User: The target is a TetR family transcriptional regulator C-terminal domain-containing protein from Cellvibrionales, and the binder is a 69-residue minibinder.

Target sequence: MTKTTASPSRKRRAMPKQDRRIQLIKATISCIANKGLSNITMADITTEAGLSLGIVNLHFQSKNNLLVETLRFVVDEYNEGQAKILKKRSTKTTQEILEDHLAFDFSAKVCQKDKLAVWFGFWGEAKSRPTYQKICAESDSATESSISTLFQEIIEEGNYQGPDADTVTKGYTAIVEGLWLDLLITPAAFNRKNAKRVARAYLAAMFPQHIDL

Starting design: MSDEEVFDMLSMDELPAFFKALDRAYESGDSSELRNSPSPAIRRVFAILEARYGLTELYERYNGLFPRR

Computed backbone of the complex, before any changes:
């Protein structure tokens, strides 16, 4: 006669483990958001991650290297998300892709306040930090090229006689980045839904056959 | 209700707190921090999304690594 008690321990659950490099990067994002890019220390990051300095040194040789990789991570995450949307153009209309891109720019994944703090922290330091400037410039070029292609296609489909694709790209990008800054610095009354509505209004004014209010 | 409409229940400050707690839940296999959050909004959002996907798929959908090319 068996008297086994079947009480599974939560500590014994077989869950995939997160990459230590990514844990350190996410801790760095949180530290930047809480203390500002200029004020964080390696001790702040190790405390936030719950990891030893020895483990940090296995993955990153310096605070500067970790900061560069943190910027690269946030840049790569955005670029990969955008690329997934634009890749679906082969099976979706320009109207559907435009809606998806607008939703992505104000999605929970993009508009986390801590990630916005990283973007604006690094943008603010870019002139004095050539490595940051290079990463930001490469990201801006790739992002703008991809959406400019979409806008050119929309302009042709709708026979719009207004600004060219490059001009609309610059305008849309500036509006989105201004709205991201508002989400970062303006308290509770401004939210992702409000921000998305503002950007939507710009697109609807530019492309009324492709997106409405 | 889309996932983004569900996330709209979270304030700009609650959003990063939700994702940090999701990371910890995934690593430990213990979601009690989310389920017992002092934020009613975090509790409700986690209940909805956990019911849709379970913990592993929810993490992979929103907090997993993007594959490198």

How does the binder sit?

Expert: Every structure and binding outcome here is a prediction, with no experiment behind it. On binder helix 1, E4 and D8 form salt bridges with target R192, and F7 rests on target A108. Helix 2 runs along the target's A108 to D114 stretch and reaches its K26 and S30. Helix 5 and the following loop meet target residues including Q18, K26 and E77.

User: Binder G29, in a loop, only grazes target M15. After G29W, how well does this variant bind?

Expert: It is predicted to bind about as well as before. The pose shifts, and the tryptophan lies against target T4 and S7, hydrogen-bonding to the S7 backbone. That end of the target may be too flexible to offer much grip. The start remains the working design.

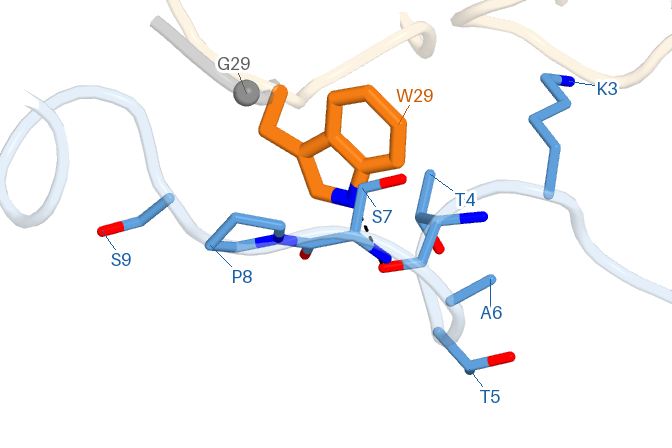
G29W near target T4 and S7, with the old side chain gray, the new one orange and target residues blue. The close-ups each come from a single predicted structure, whose polar contacts are dashed; the text counts only contacts that most of the models share.

User: Binder M12 on helix 2 nestles against target K113, L183 and R192, and loop residue L65 touches target I22. Following M12E and L65P, how does the variant compare with the working design?

Expert: It is predicted to bind worse, with no reliable placement on the target. A charge may be costly where methionine was packed, and proline may distort the loop, but the pair doesn't separate these effects.

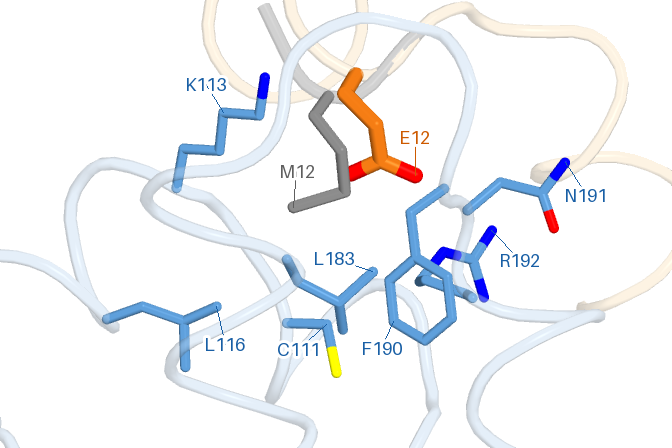
M12E with target K113, L183 and R192.

User: Binder P67, in the last loop, just brushes target E80. Does P67R strengthen binding?

Expert: No, predicted binding stays about the same. The arginine forms a salt bridge with E80, but water may compete well for such a pairing on a loop. The mutation is not kept.

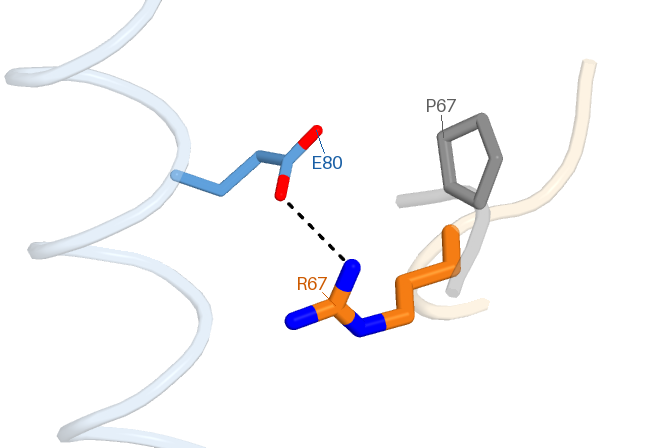
P67R beside target E80.

User: On binder helix 2, L15 sits against target A108 and Q112, while K20 hydrogen-bonds to target S30 and pairs with D114. What do L15M and K20H do to the strength of the complex?

Expert: They are predicted to weaken it greatly, leaving no trustworthy pose. Histidine is shorter than lysine and mostly neutral, so it may fail to hold S30 and D114, though neither mutation is isolated here.

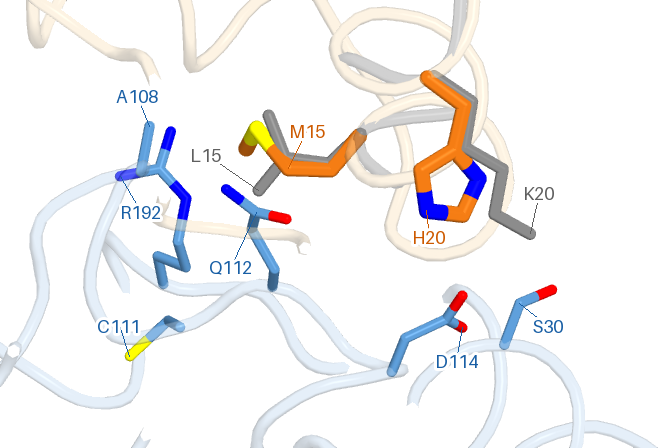
L15M and K20H laid onto the earlier design's pose, with target S30, A108, Q112 and D114.

User: Binder M9 on helix 1 and R35 on helix 3 have no lasting target contact. M9L with R35A: good idea or bad idea for binding?

Expert: Neither, really, as predicted binding holds steady. Both new residues also stay out of the interface, which probably explains it, although the pose shifts and binder Y26 picks up target K11. Neither is kept.

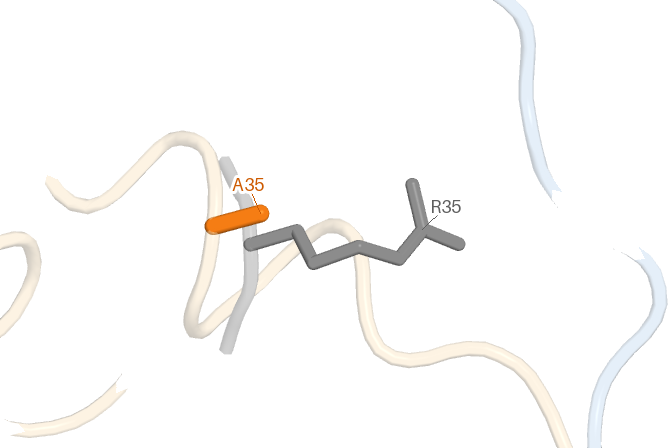
R35A, with no target residue close enough to draw.

User: Binder Y59 on helix 5 hydrogen-bonds to target Q18. Is Y59N bad news for binding?

Expert: No, the prediction is neutral. Asparagine finds no regular partner on the target, which suggests that the bond to Q18 contributes little. The working design keeps its tyrosine.

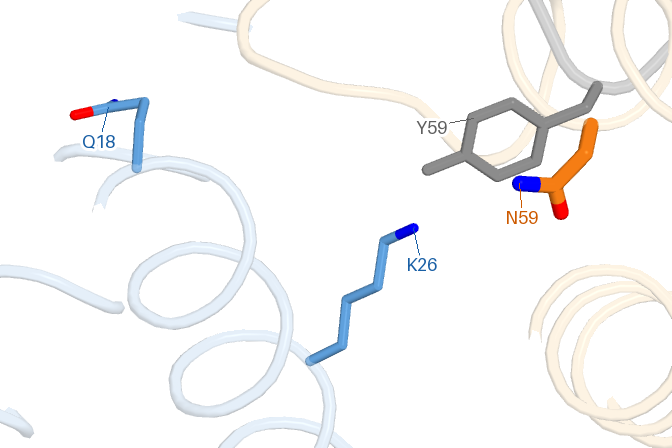
Y59N with target Q18 and K26.

User: Back to binder M12, against target K113, L183 and R192. After M12L alone, how well does the variant bind?

Expert: Less well, by the prediction, and its position becomes uncertain. Leucine is hydrophobic too, so the site seems to favor methionine's long, flexible, unbranched shape.

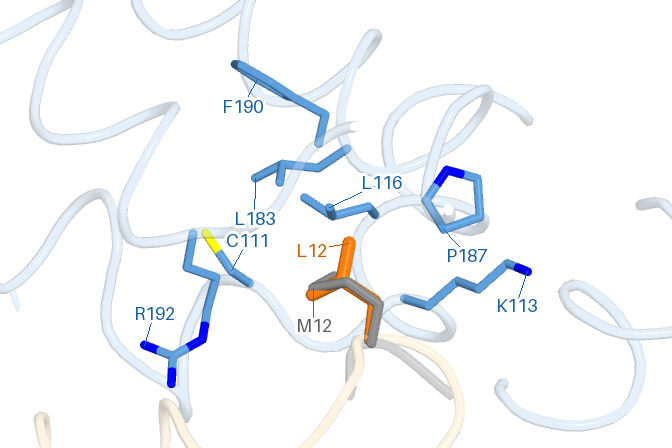
M12L among target C111, K113, L183 and R192.

User: Binder L15 touches target A108 and Q112, and N63 on helix 5 makes a backbone hydrogen bond to target K26. Following L15D and N63Q, how does the variant compare?

Expert: It is predicted to bind better and becomes the working design. D15 stays against target Q112 and hydrogen-bonds to the K113 backbone. Q63 keeps the K26 bond and adds one to Q112. The pose shifts: binder R61 and Y62 gain backbone hydrogen bonds to target K109 and Q112 respectively, while binder F7 and M12 lose contacts with target R192. The added bonds around this target loop may explain the gain, but neither mutation can take sole credit.

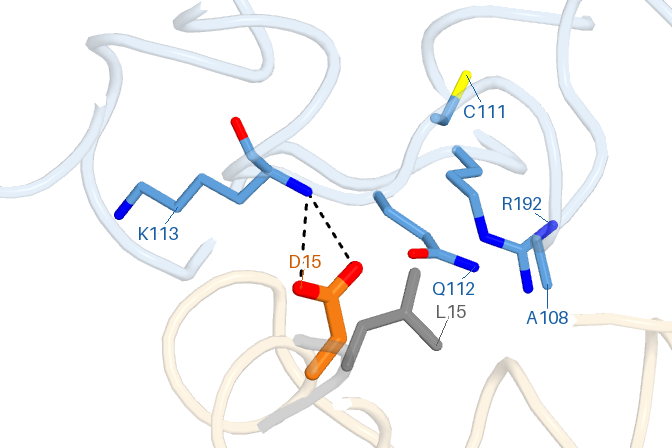
L15D with target A108, Q112 and K113.

User: Binder E27 on helix 2 now only skims target Q23, and loop residue R68 has no stable contact. Do E27K and R68D strengthen binding?

Expert: No, predicted binding gets much weaker, and no dependable pose emerges. Both mutations reverse a charge, but such sparse contacts don't explain so large a drop.

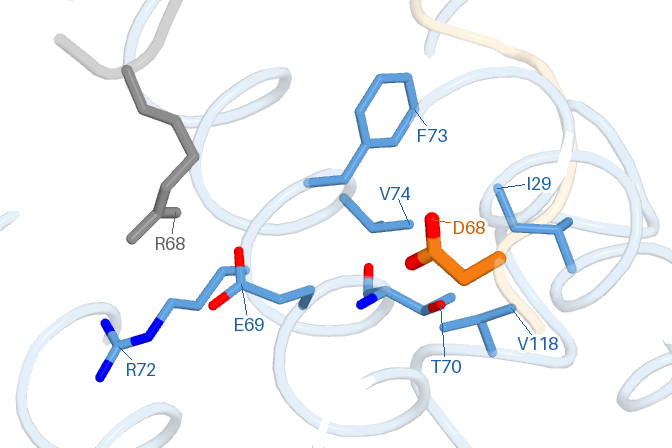
R68D laid onto the earlier design's pose, with target E69, R72 and F73.

User: Binder K20 still holds target S30 and D114, and Y62 on helix 5 has its backbone bond to target Q112. What do K20L and Y62F do to the complex?

Expert: They weaken it sharply in the prediction, leaving the binding arrangement unresolved. Leucine cannot replace lysine's salt bridge or hydrogen bond, a plausible cause, though the lost tyrosine hydroxyl may matter too.

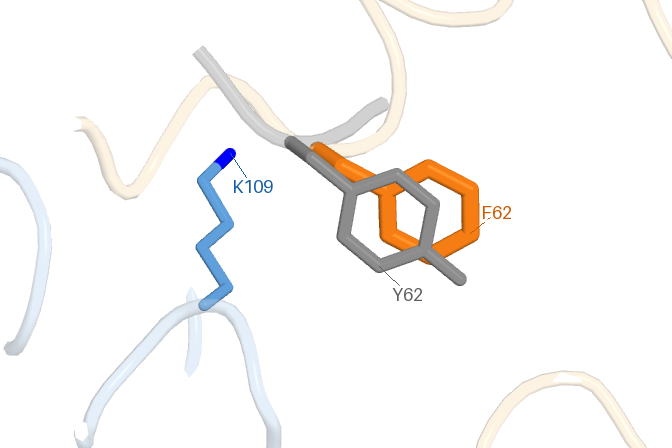
Y62F laid onto the earlier design's pose, near target K109.

User: Binder D30 lies in a loop without any consistent target contact. D30V: good idea or bad idea?

Expert: Predicted binding drops steeply, and the binder cannot be placed with confidence. Contacts don't account for this. The aspartate might help shape the binder's own loop.

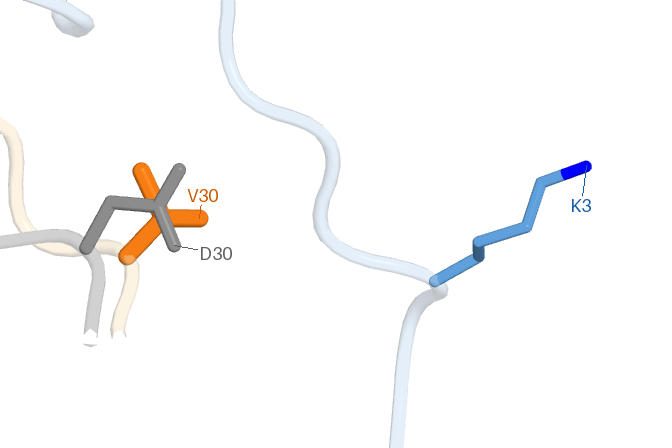
D30V with target K3.

User: Binder F7 on helix 1 rests on target A108. Is F7E bad news for binding?

Expert: Yes, predicted binding suffers badly, with no convincing pose. A108 offers a small nonpolar surface, which probably suits an aromatic ring far better than a carboxylate.

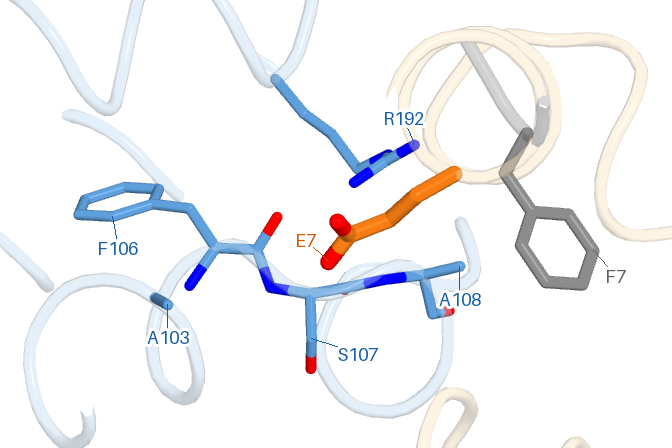
F7E laid onto the earlier design's pose, with target F106, S107 and A108.

User: Next door, binder D8 forms a salt bridge with target R192. After D8A, how well does the variant bind?

Expert: It is expected to bind far less well. Alanine hardly reaches R192 and has no charge to offer it, so this salt bridge appears to be an important anchor.

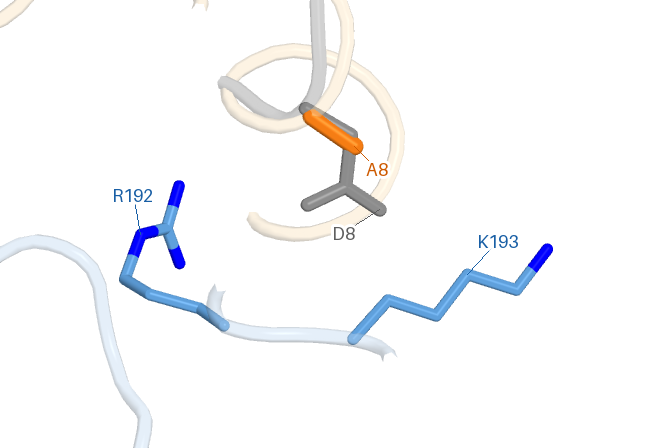
D8A with target R192 and K193.

User: Binder Y62 makes that backbone bond to target Q112. Following Y62K alone, how does the variant compare with the working design?

Expert: It is predicted to bind far worse, and its placement is unclear. Lysine could make the same backbone bond, so that contact alone is no explanation. The ring may support local packing, or a positive charge may be unwelcome near target K109.

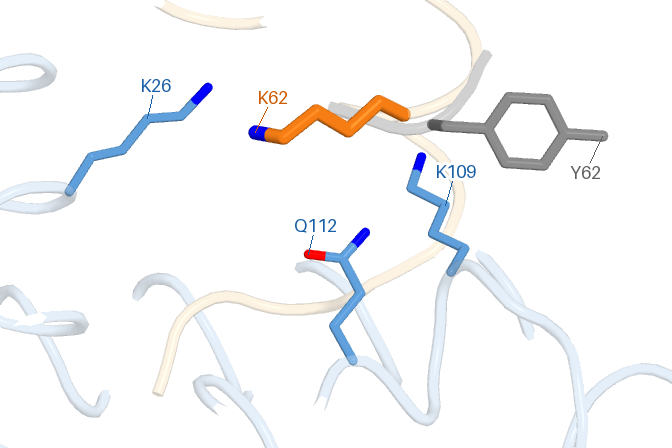
Y62K laid onto the earlier design's pose, with target K26, K109 and Q112.

User: Binder D15 touches target Q112 and bonds to the K113 backbone. Does D15M strengthen binding?

Expert: Yes, predicted binding strengthens, and this becomes the working design. Methionine gives up the hydrogen bond but lies across target A108, Q112 and R192. The pose shifts, and binder E27 meets the target's own M15. Broader packing seems to outweigh the polar bond. This also casts suspicion on K20H in the earlier L15M pair, though that was a different background.

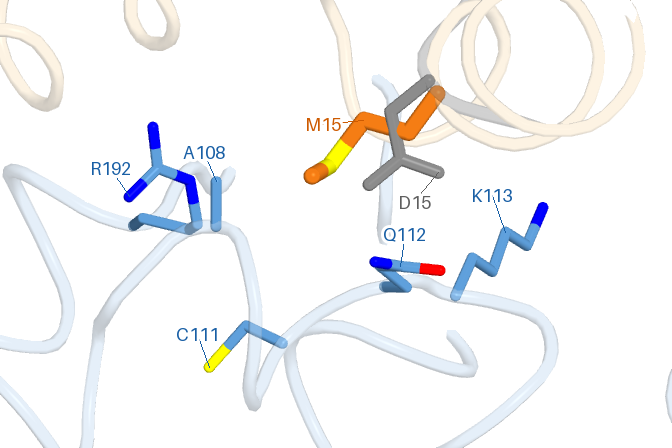
D15M with target A108, Q112 and R192.

User: Binder P16 on helix 2 leans on target K113 and D114. What does P16N do to the strength of the complex?

Expert: It is predicted to strengthen it, and the mutation is carried forward. Asparagine keeps that packing and hydrogen-bonds to both residues' backbones and to the D114 side chain. Binder M12 and M15 gain target C111, and binder F19 gains A108, while binder M15 leaves Q112. The likely advantage is an amide that can both donate and accept hydrogen bonds, which proline's ring cannot.

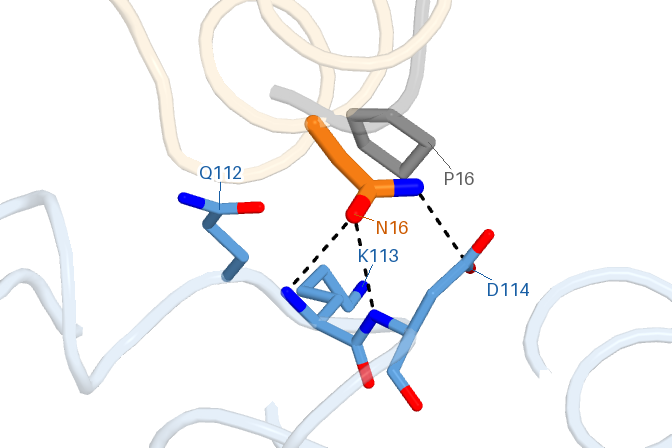
P16N with target Q112, K113 and D114.

User: Binder M15 now contacts target A108, C111 and R192, and F19, a turn along, contacts target A108 and Q112. M15L with F19Y: good idea or bad idea?

Expert: Computed binding falls a long way. Leucine reaches only A108, while tyrosine keeps both of phenylalanine's partners. The pose shifts, parting binder E27 from target Q23 and binder Y62 from target K109. Losing methionine's reach may be responsible, but the added hydroxyl cannot be ruled out.

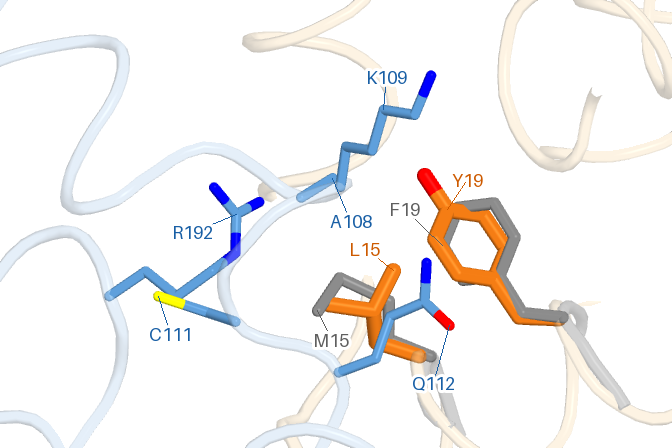
M15L and F19Y with target A108, C111, Q112 and R192.

User: Binder K20 bonds to target S30 and D114, and E27 rests against target Q23. Are K20N and E27H bad news for binding?

Expert: Yes, predicted binding suffers. N20 hydrogen-bonds to D114 but loses the salt bridge and S30, while H27 touches target M15 and Q23. In the shifted pose, binder Y59 loses a hydrogen bond to target K26, and binder F66 leaves target E77. The missing lysine is again a reasonable suspect, though it never changes alone.

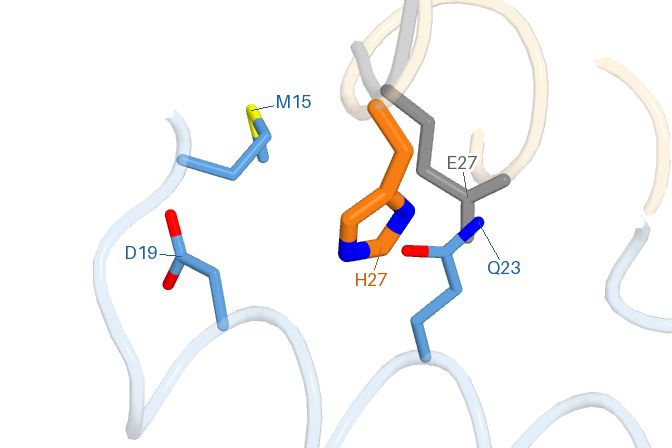
E27H with target M15, D19 and Q23.

User: Which design is best overall?

Expert: The working design with L15M, P16N and N63Q relative to the start, position 15 having passed through aspartate. It is predicted to bind far better than the starting design, with a confidently modelled interface.

Final design: MSDEEVFDMLSMDEMNAFFKALDRAYESGDSSELRNSPSPAIRRVFAILEARYGLTELYERYQGLFPRR

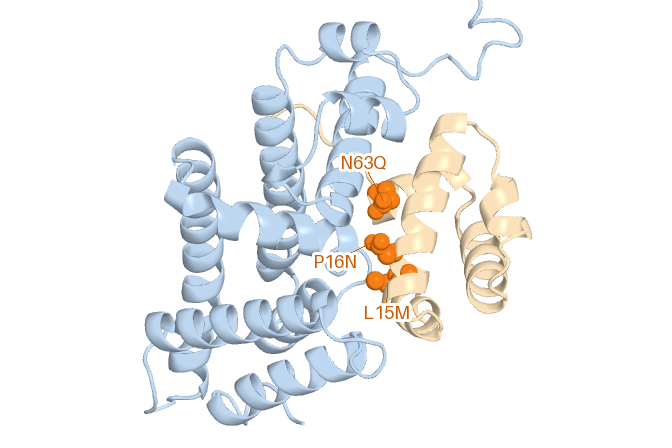
The whole final complex, with the target pale blue, the binder pale orange and side chains that differ from the start as orange spheres.

User: What does this target want from a binder?

Expert: The predictions favor nonpolar packing around target A108 and C111, bordered by polar anchors. On the binder, that means flexible methionines at 12 and 15, phenylalanine at 7, an acid at 8 for target R192, and asparagine at 16 for target K113 and D114. Tyrosine at 62, beside target K109, is favored over lysine. Lysine at 20 for target S30 and D114, glutamine at 63 for target Q112, and phenylalanine at 19 also look useful, though that evidence comes from paired mutations.

The predictions disfavor an acid at binder position 7, branched leucine at 12 and removing the charge at 8. They also warn against treating residues outside the interface, such as binder D30, as free to change. Extra peripheral contacts from binder positions 29 and 67 bring no notable predicted gain.